Fitting a nanobody to the helices and loop of SGO_1052

The site on SGO_1052, a UPF0223 protein from Streptococcus gordonii, posed a mixed chemical problem. Its helices placed oily leucines beside negatively charged glutamates, while the neighboring N-terminal loop offered tyrosine rings and polar backbone. A binder had to cover the greasy parts without leaving the polar ones short of partners.

The target sequence: MNKNYSYPLDLSWSTEELASVLSFLNDVEKAYESKVSAQQLLGSYAVFKEVVPSKAEEKRIGREFESVSGYSLYRAVQAAKNTEKGMISLGK

The starting nanobody: QLQLVESGGGLVQAGGSMRLSCAASGSLSGYLVGWHRQAPGKQRELVAAIFRHMAVYDDSVKGRFTISRDNTKNTVYLQMNSLKVEDTAVYYCARRDVTDRGAREYWGQGTQVTVSS

Co-folded model of the target and the binder:
């Protein structure tokens, strides 16, 4: 298992913006590796979208993240939206 | 109170290598840990950060610097290779909780790195 994902994030972001993006990616990892509340993931996603409002950039980050982790941002967000309340666990 | 202590700095010739250490009095696991540097007359800048499985690097250090973590020692490292005079700065480590907006950043005192030509 790759223990450290080395991929380019945009360091033109402030440290606060970088932390917001990482917080969302961390919630996606929790959804796959264990579980996370749908409300928590949608909350961090909303903050992530403040930093990355462009759909094109969101898709680029998602592709890079999935290529190194195997985890889909899109699938995690959709699962959270469909669950609304409660925990999501994607496990696969 | 969390304390961070940087070490490993000093004088090195251009093209050389050096490893910095950031030892914490508490856990670094699950936190964003970054190496920042401040050259004379310049603003402090983030050069590398690590969070769980994710590492990020400034373009000026990619391919030359590697950040890593040893959870058993509560220590984060910065391996610096192919050093340039432009890398001369005081290097600081900082820890931040990414799950809490406005979370306090904890900073070390810094370690001087001087690269001579």
């Amino acid at each position: 298992m790759n223990k450290n994902y080395s991929y380019p994030l945009d360091l033109s972001w402030s440290t606060e913006e970088l932390a917001s993006v990482l917080s969302f990616l961390n919630d996606v990892e929790k959804a796959y590796e264990s579980k996370v509340s749908a409300q928590q993931l949608l909350g961090s996603y909303a903050v992530f979208k403040e930093v990355v409002p462009s759909k094109a950039e969101e898709k680029r980050i998602g592709r890079e993240f999935e290529s190194v982790s195997g985890y889909s941002l899109y699938r995690a967000v959709q699962a959270a939206k469909n669950t609304e309340k409660g925990m999501i666990s994607l496990g696969k | 109170q969390l304390q961070l202590v940087e070490s490993g700095g000093g004088l090195v010739q251009a093209g050389g290598s050096m490893r910095l250490s950031c030892a914490a009095s508490g856990s670094l696991s699950g936190y964003l840990v970054g190496w920042h540097r401040q050259a004379p007359g310049k603003q402090r800048e983030l050069v590398a950060a690590i969070f769980r499985h994710m590492a990020v690097y400034d373009d000026s250090v990619k391919g030359r610097f590697t950040i890593s973590r040893d959870n058993t020692k509560n220590t984060v490292y910065l391996q610096m290779n192919s050093l340039k005079v432009e890398d001369t700065a005081v290097y600081y480590c900082a820890r931040r909780d990414v799950t809490d907006r406005g979370a306090r950043e904890y900073w070390g005192q810094g370690t001087q790195v001087t690269v001579s030509s």

Every structure here, like every gain, loss or tie, was computed rather than measured. Residues are numbered sequentially along each chain, not by an antibody scheme.

At the start, the binder's CDR2 loop lay along the target's N-terminal loop and reached across to target Leu22, Asn26 and Glu29. Its CDR3 loop met the helix around target Glu16, Ala19 and Ser23. A script chose the changes, and each trial was built on and compared with the best design so far, called the parent.

Trial 1 combined V56L and T99D. Benchmarked against the parent, it ranked slightly higher for predicted binding. Binder Val56 had rested on target Leu9 and Leu11, and the longer leucine also reached Tyr7 and Leu18. Binder Asp99 hydrogen-bonded to target Ser23, which threonine had only grazed, though it sat near the like charge of target Asp27. Neither change could be credited alone, and both were carried forward.

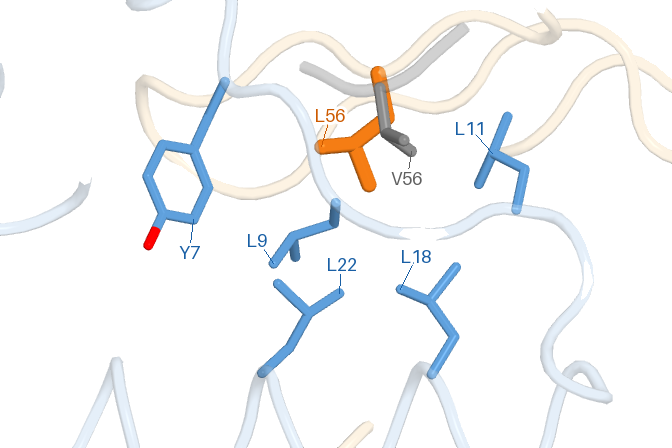
V56L among target Tyr7, Leu9, Leu11 and Leu18, with the old side chain gray, the new one orange and target residues blue. Only one of the repeated predictions is pictured each time, with dashes for its possible hydrogen bonds; the text counts only contacts that most of the models share.

Trial 2 set M54V against the parent, and the prediction was weaker binding. Binder Met54 had stretched between Tyr5 and Tyr7 on the target's loop and Leu22 and Leu25 on its helix. Valine kept only Tyr7, and was probably too short to span the gap.

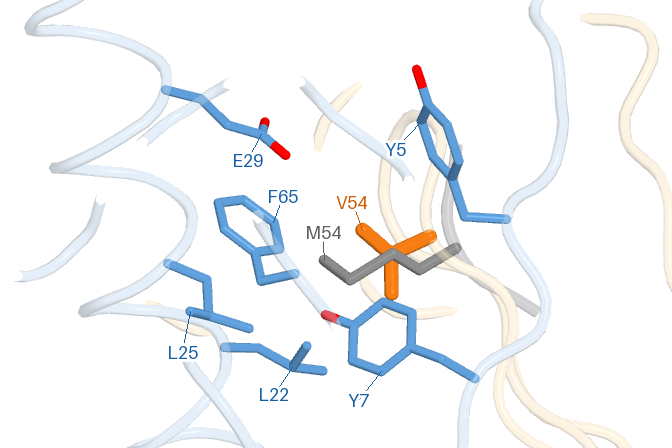
M54V with target Tyr5, Tyr7, Leu22 and Leu25.

Trial 3 paired R52G with L56V and was predicted to bind far worse than the parent. Binder Arg52 had hydrogen-bonded to target Asn26 and formed salt bridges with Glu29 and Glu33. Glycine removed that side chain, while valine shortened the binder's reach at position 56. The variant could not be placed reliably on the target, and the damage could not be divided between the changes.

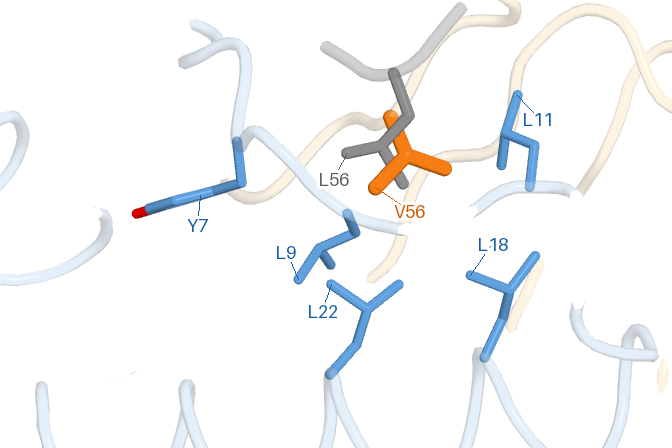
L56V with target Tyr7, Leu9, Leu11 and Leu18.

In trial 4, calculations indicated that H53R was roughly neutral toward complex formation. Arginine kept histidine's backbone hydrogen bond with target Tyr5 and added salt bridges to Glu29 and Glu33. However, binder Arg52 lost its own bridge to that same Glu29, suggesting that the neighbors competed for a partner. The parent stayed.

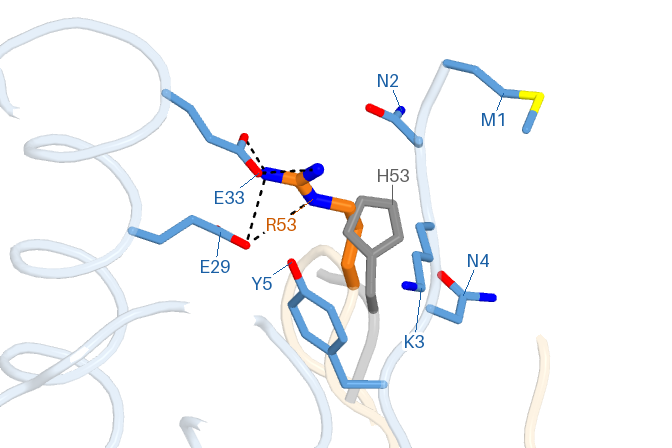
H53R with target Lys3, Tyr5, Glu29 and Glu33.

Trial 5, R96H, ranked far below the parent for predicted binding. Binder Arg96 had lain against target Ala19, and the histidine variant gave no trustworthy arrangement of the complex. A short ring may have been a poor substitute for a long, flexible chain, but that modest contact did not explain so large a drop.

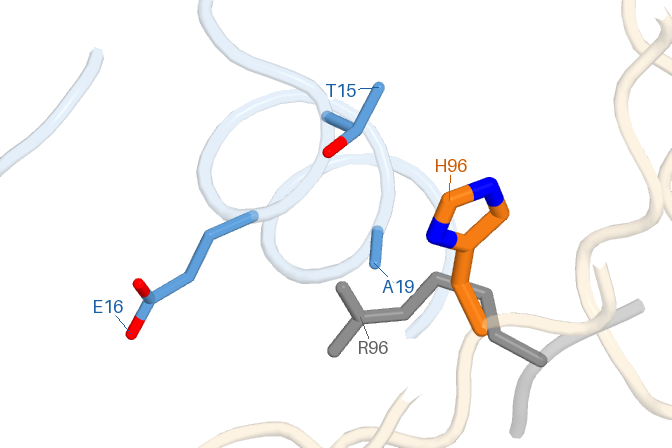
R96H with target Thr15, Glu16 and Ala19.

Trial 6 compared M54L with the parent, and modelled binding was weaker. Leucine only brushed target Leu22 and Val68, and binder His53 lost its backbone bond to target Tyr5. Although the side chains are similar in size, branched leucine apparently could not follow methionine's path.

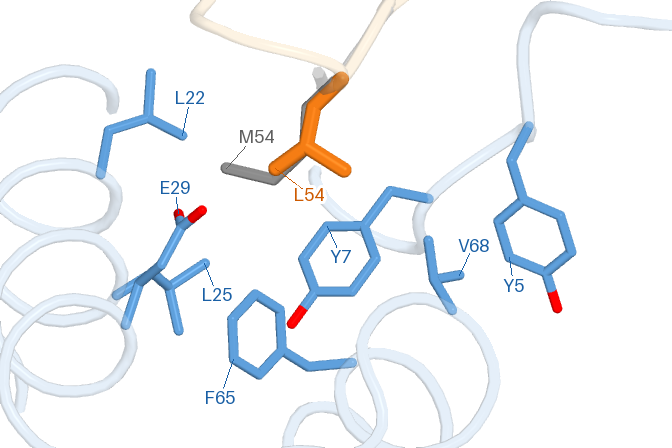
M54L with target Tyr5, Tyr7, Leu22, Leu25 and Val68.

Relative to the parent, M54I in trial 7 was expected to bind worse. Of methionine's partners, isoleucine retained only target Leu25, and binder Arg52 lost its salt bridge to target Glu29. Together with valine and leucine, this suggested that being hydrophobic was not enough here without the reach and shape to match.

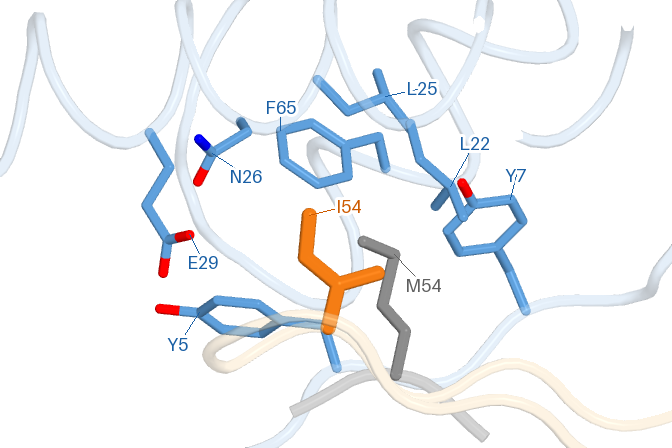
M54I with target Tyr5, Tyr7, Leu22 and Leu25.

In trial 8, calculations indicated that R52K slightly favored complex formation. Lysine preserved the hydrogen bond to target Asn26 and the salt bridge to Glu29, but gave up the bridge to Glu33. That bridge therefore seemed dispensable, although the contacts did not reveal why lysine came out ahead. R52K joined the parent.

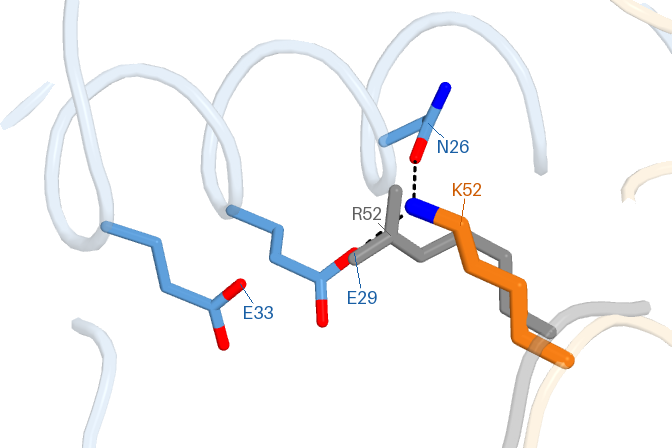
R52K with target Asn26, Glu29 and Glu33.

Trial 9 introduced F51M, which ranked far lower than the parent for computed binding. The ring of binder Phe51 had pressed against target Leu22 and Asn26, whereas the methionine variant had no dependable position on the target. A broad, rigid ring may have provided support that a flexible chain could not.

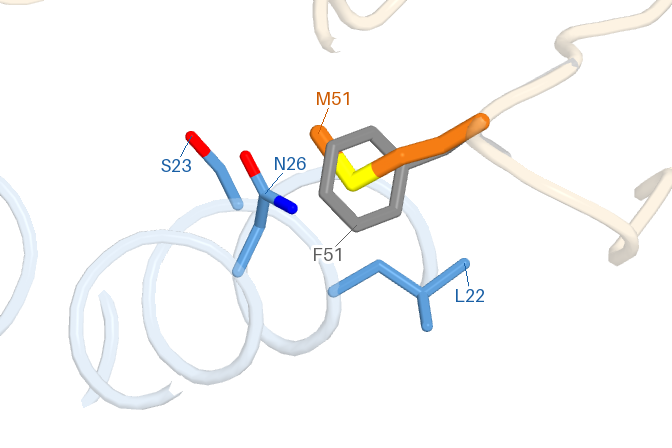
F51M with target Leu22, Ser23 and Asn26, the old binder overlaid on the new pose.

Trial 10 weighed V98I against the parent, and predicted binding was about equivalent. Isoleucine kept valine's contacts with target Ala19, Leu22 and Ser23 and added Asn26. Elsewhere, binder Ala55 lost a backbone hydrogen bond with target Tyr7, perhaps offsetting the extra packing. Valine was retained.

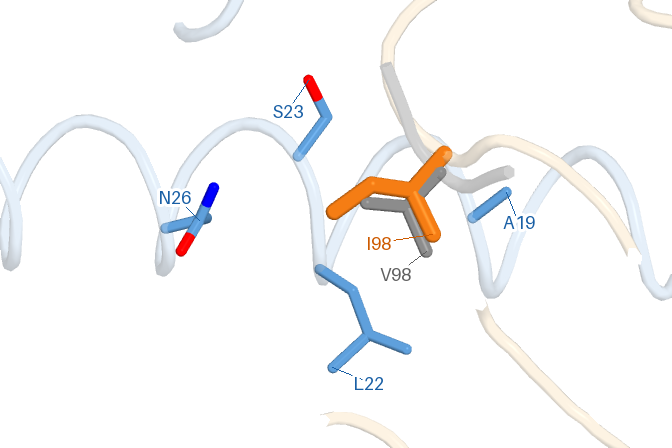
V98I with target Ala19, Leu22, Ser23 and Asn26.

In trial 11, E105L was predicted to bind worse than the parent. Leucine settled against target Thr15, which glutamate had scarcely reached. Other contacts shifted in both directions, with binder Ala55 and Leu56 losing their interactions with target Tyr7. The local gain may have come at the expense of the fit along CDR2.

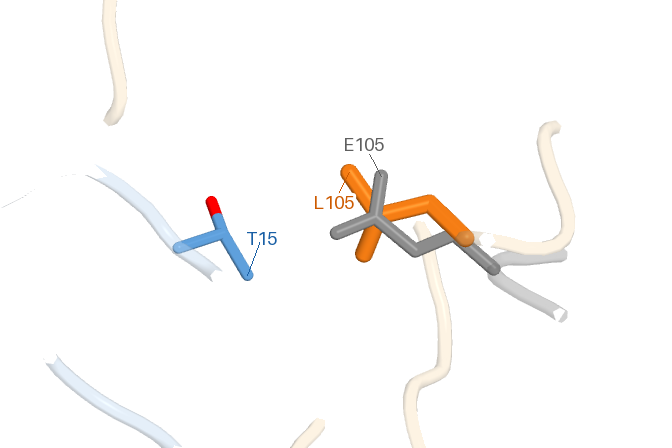
E105L beside target Thr15.

For trial 12, calculations indicated that M54R disfavored complex formation. In this parent's model, binder Met54 touched target Tyr7 and Phe65. Arginine lay against target Tyr5 and Tyr7, hydrogen-bonded to the latter and formed a salt bridge with Glu29. Those bonds may not have repaid the cost of drawing a charge out of water into oily surroundings.

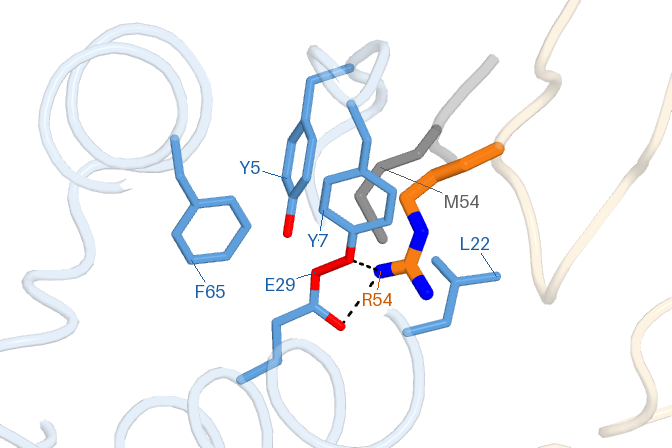
M54R with target Tyr5, Tyr7, Glu29 and Phe65.

Trial 13 made the change A55L. Benchmarked against the parent, it ranked far higher for predicted binding. Binder Ala55 had offered just a backbone hydrogen bond to target Tyr7. Leucine kept it, added a backbone bond to target Tyr5 and nestled against Asn4 and Tyr5. The larger side chain plausibly steadied the target's loop where the backbones paired, much as neighboring strands do in a sheet. A55L was carried forward.

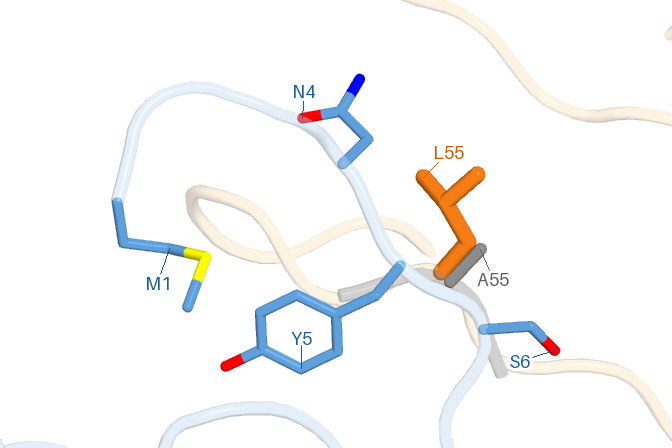
A55L with target Met1, Asn4, Tyr5 and Ser6.

Trial 14 set L55D plus R101A against the new parent, and modelled binding was far weaker. Binder Asp55 still touched target Asn4 but lost the packing against Tyr5 and the backbone bond to Tyr7. Alanine erased the salt bridges from binder Arg101 to target Glu16 and Glu50. Either loss could have mattered, and both changes made the binder more negative against an acidic site.

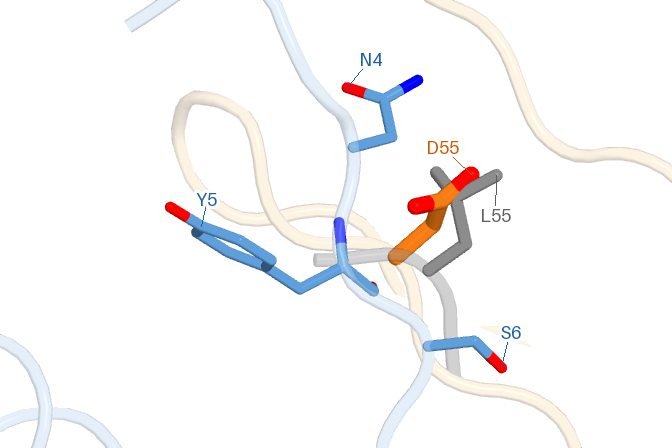
L55D with target Asn4, Tyr5 and Ser6.

Relative to the parent, M54F with L55T in trial 15 was expected to bind far worse. Binder Phe54 kept methionine's contacts with target Tyr5 and Leu25 and added Tyr7, Leu22 and Phe65. Binder Thr55, meanwhile, retained only the backbone bond to target Tyr5. The ring may have crowded the interface or threonine may have loosened the loop, but this trial could not separate the two.

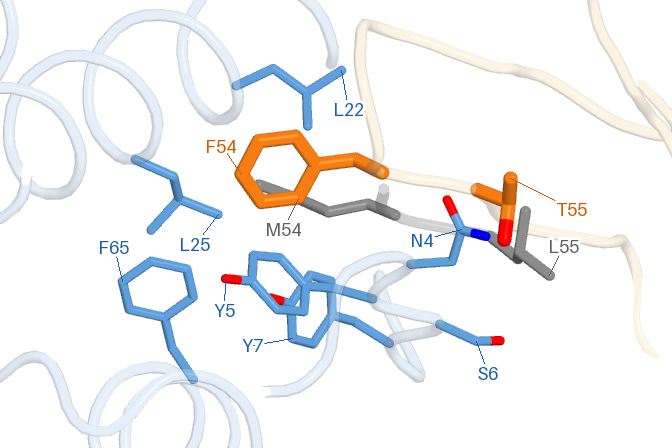
M54F and L55T with target Asn4, Tyr5, Tyr7, Leu22, Leu25 and Phe65.

In trial 16, calculations indicated that K52S with V98K strongly disfavored complex formation. Binder Ser52 hydrogen-bonded to target Asn26 and Glu29 but lacked lysine's salt bridge. Binder Lys98 merely skimmed target Ser23 and Asn26, where valine had sat against Ala19, Leu22 and Ser23. Lost hydrophobic packing was a plausible cost, though neither change was tested alone.

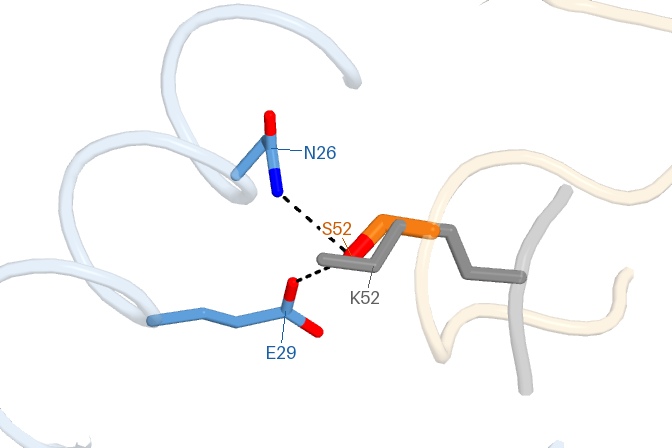
K52S with target Asn26 and Glu29.

Trial 17, R104P, ranked about level with the parent for predicted binding. Neither arginine nor proline made lasting contact with the target, which probably explained why so drastic a swap was tolerated despite some shifts elsewhere. It was not kept.

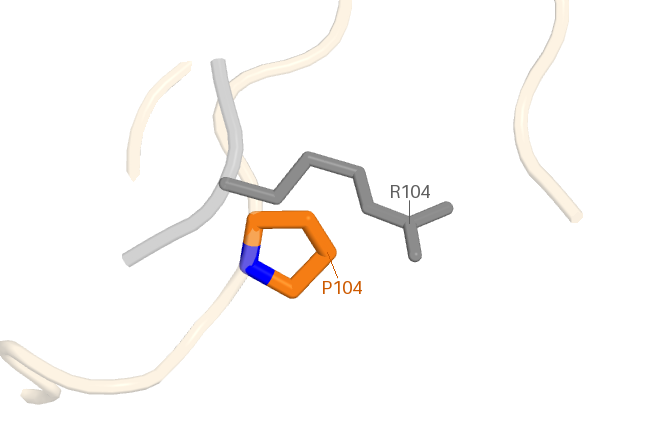
R104P, with no target residue near enough to be drawn.

Trial 18 compared K52Q with the parent, and computed binding was about equivalent. Glutamine kept the hydrogen bond to target Asn26 and lost the salt bridge to Glu29, while binder Asp99 gained a bridge to target Lys30. A positive charge at binder position 52 thus seemed optional, or at least replaceable. Lysine stayed.

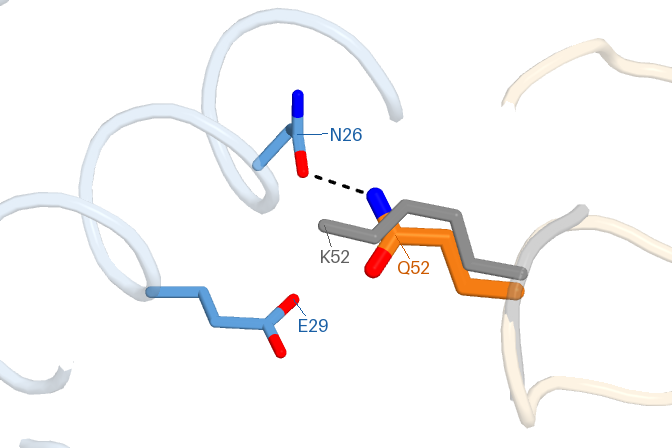
K52Q with target Asn26 and Glu29.

The best design overall came from trial 13 and carried R52K, A55L, V56L and T99D. It ranked far above the starting nanobody for predicted binding, with moderate confidence in its modelled interface.

Its sequence: QLQLVESGGGLVQAGGSMRLSCAASGSLSGYLVGWHRQAPGKQRELVAAIFKHMLLYDDSVKGRFTISRDNTKNTVYLQMNSLKVEDTAVYYCARRDVDDRGAREYWGQGTQVTVSS

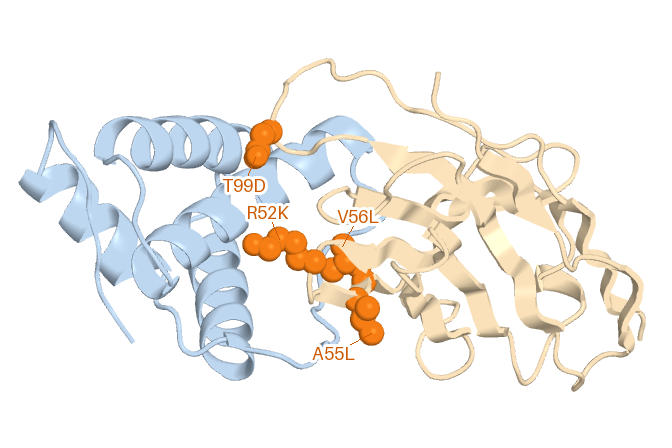
The whole final complex, with the target pale blue, the binder pale orange and the side chains that differ from the start as orange spheres.

Taken together, the predictions favored a binder whose CDR2 paired with the target's backbone at Tyr5 and Tyr7 and surrounded that pairing with well-shaped hydrophobic side chains. Leucine at binder position 55 gave the clearest gain. Position 51 did better with phenylalanine's ring than with methionine, whereas position 54 preferred flexible, unbranched, uncharged methionine. Position 52 accepted long polar side chains that reached target Asn26, with lysine slightly ahead of arginine and glutamine about level with lysine. Binder Leu56 and Asp99 brought a small benefit, established only as a pair.

In CDR3, the predictions favored keeping arginine at binder position 96 and valine or isoleucine at 98, against the helix around target Ala19. Binder Arg101 complemented target Glu16 and Glu50, though its contribution was never isolated. The choices to avoid in the binder were branched aliphatic residues or arginine at 54, methionine at 51, histidine at 96 and leucine at 105. Small polar residues at 55, glycine or serine at 52 and lysine at 98 also looked risky, but only on the evidence of paired changes.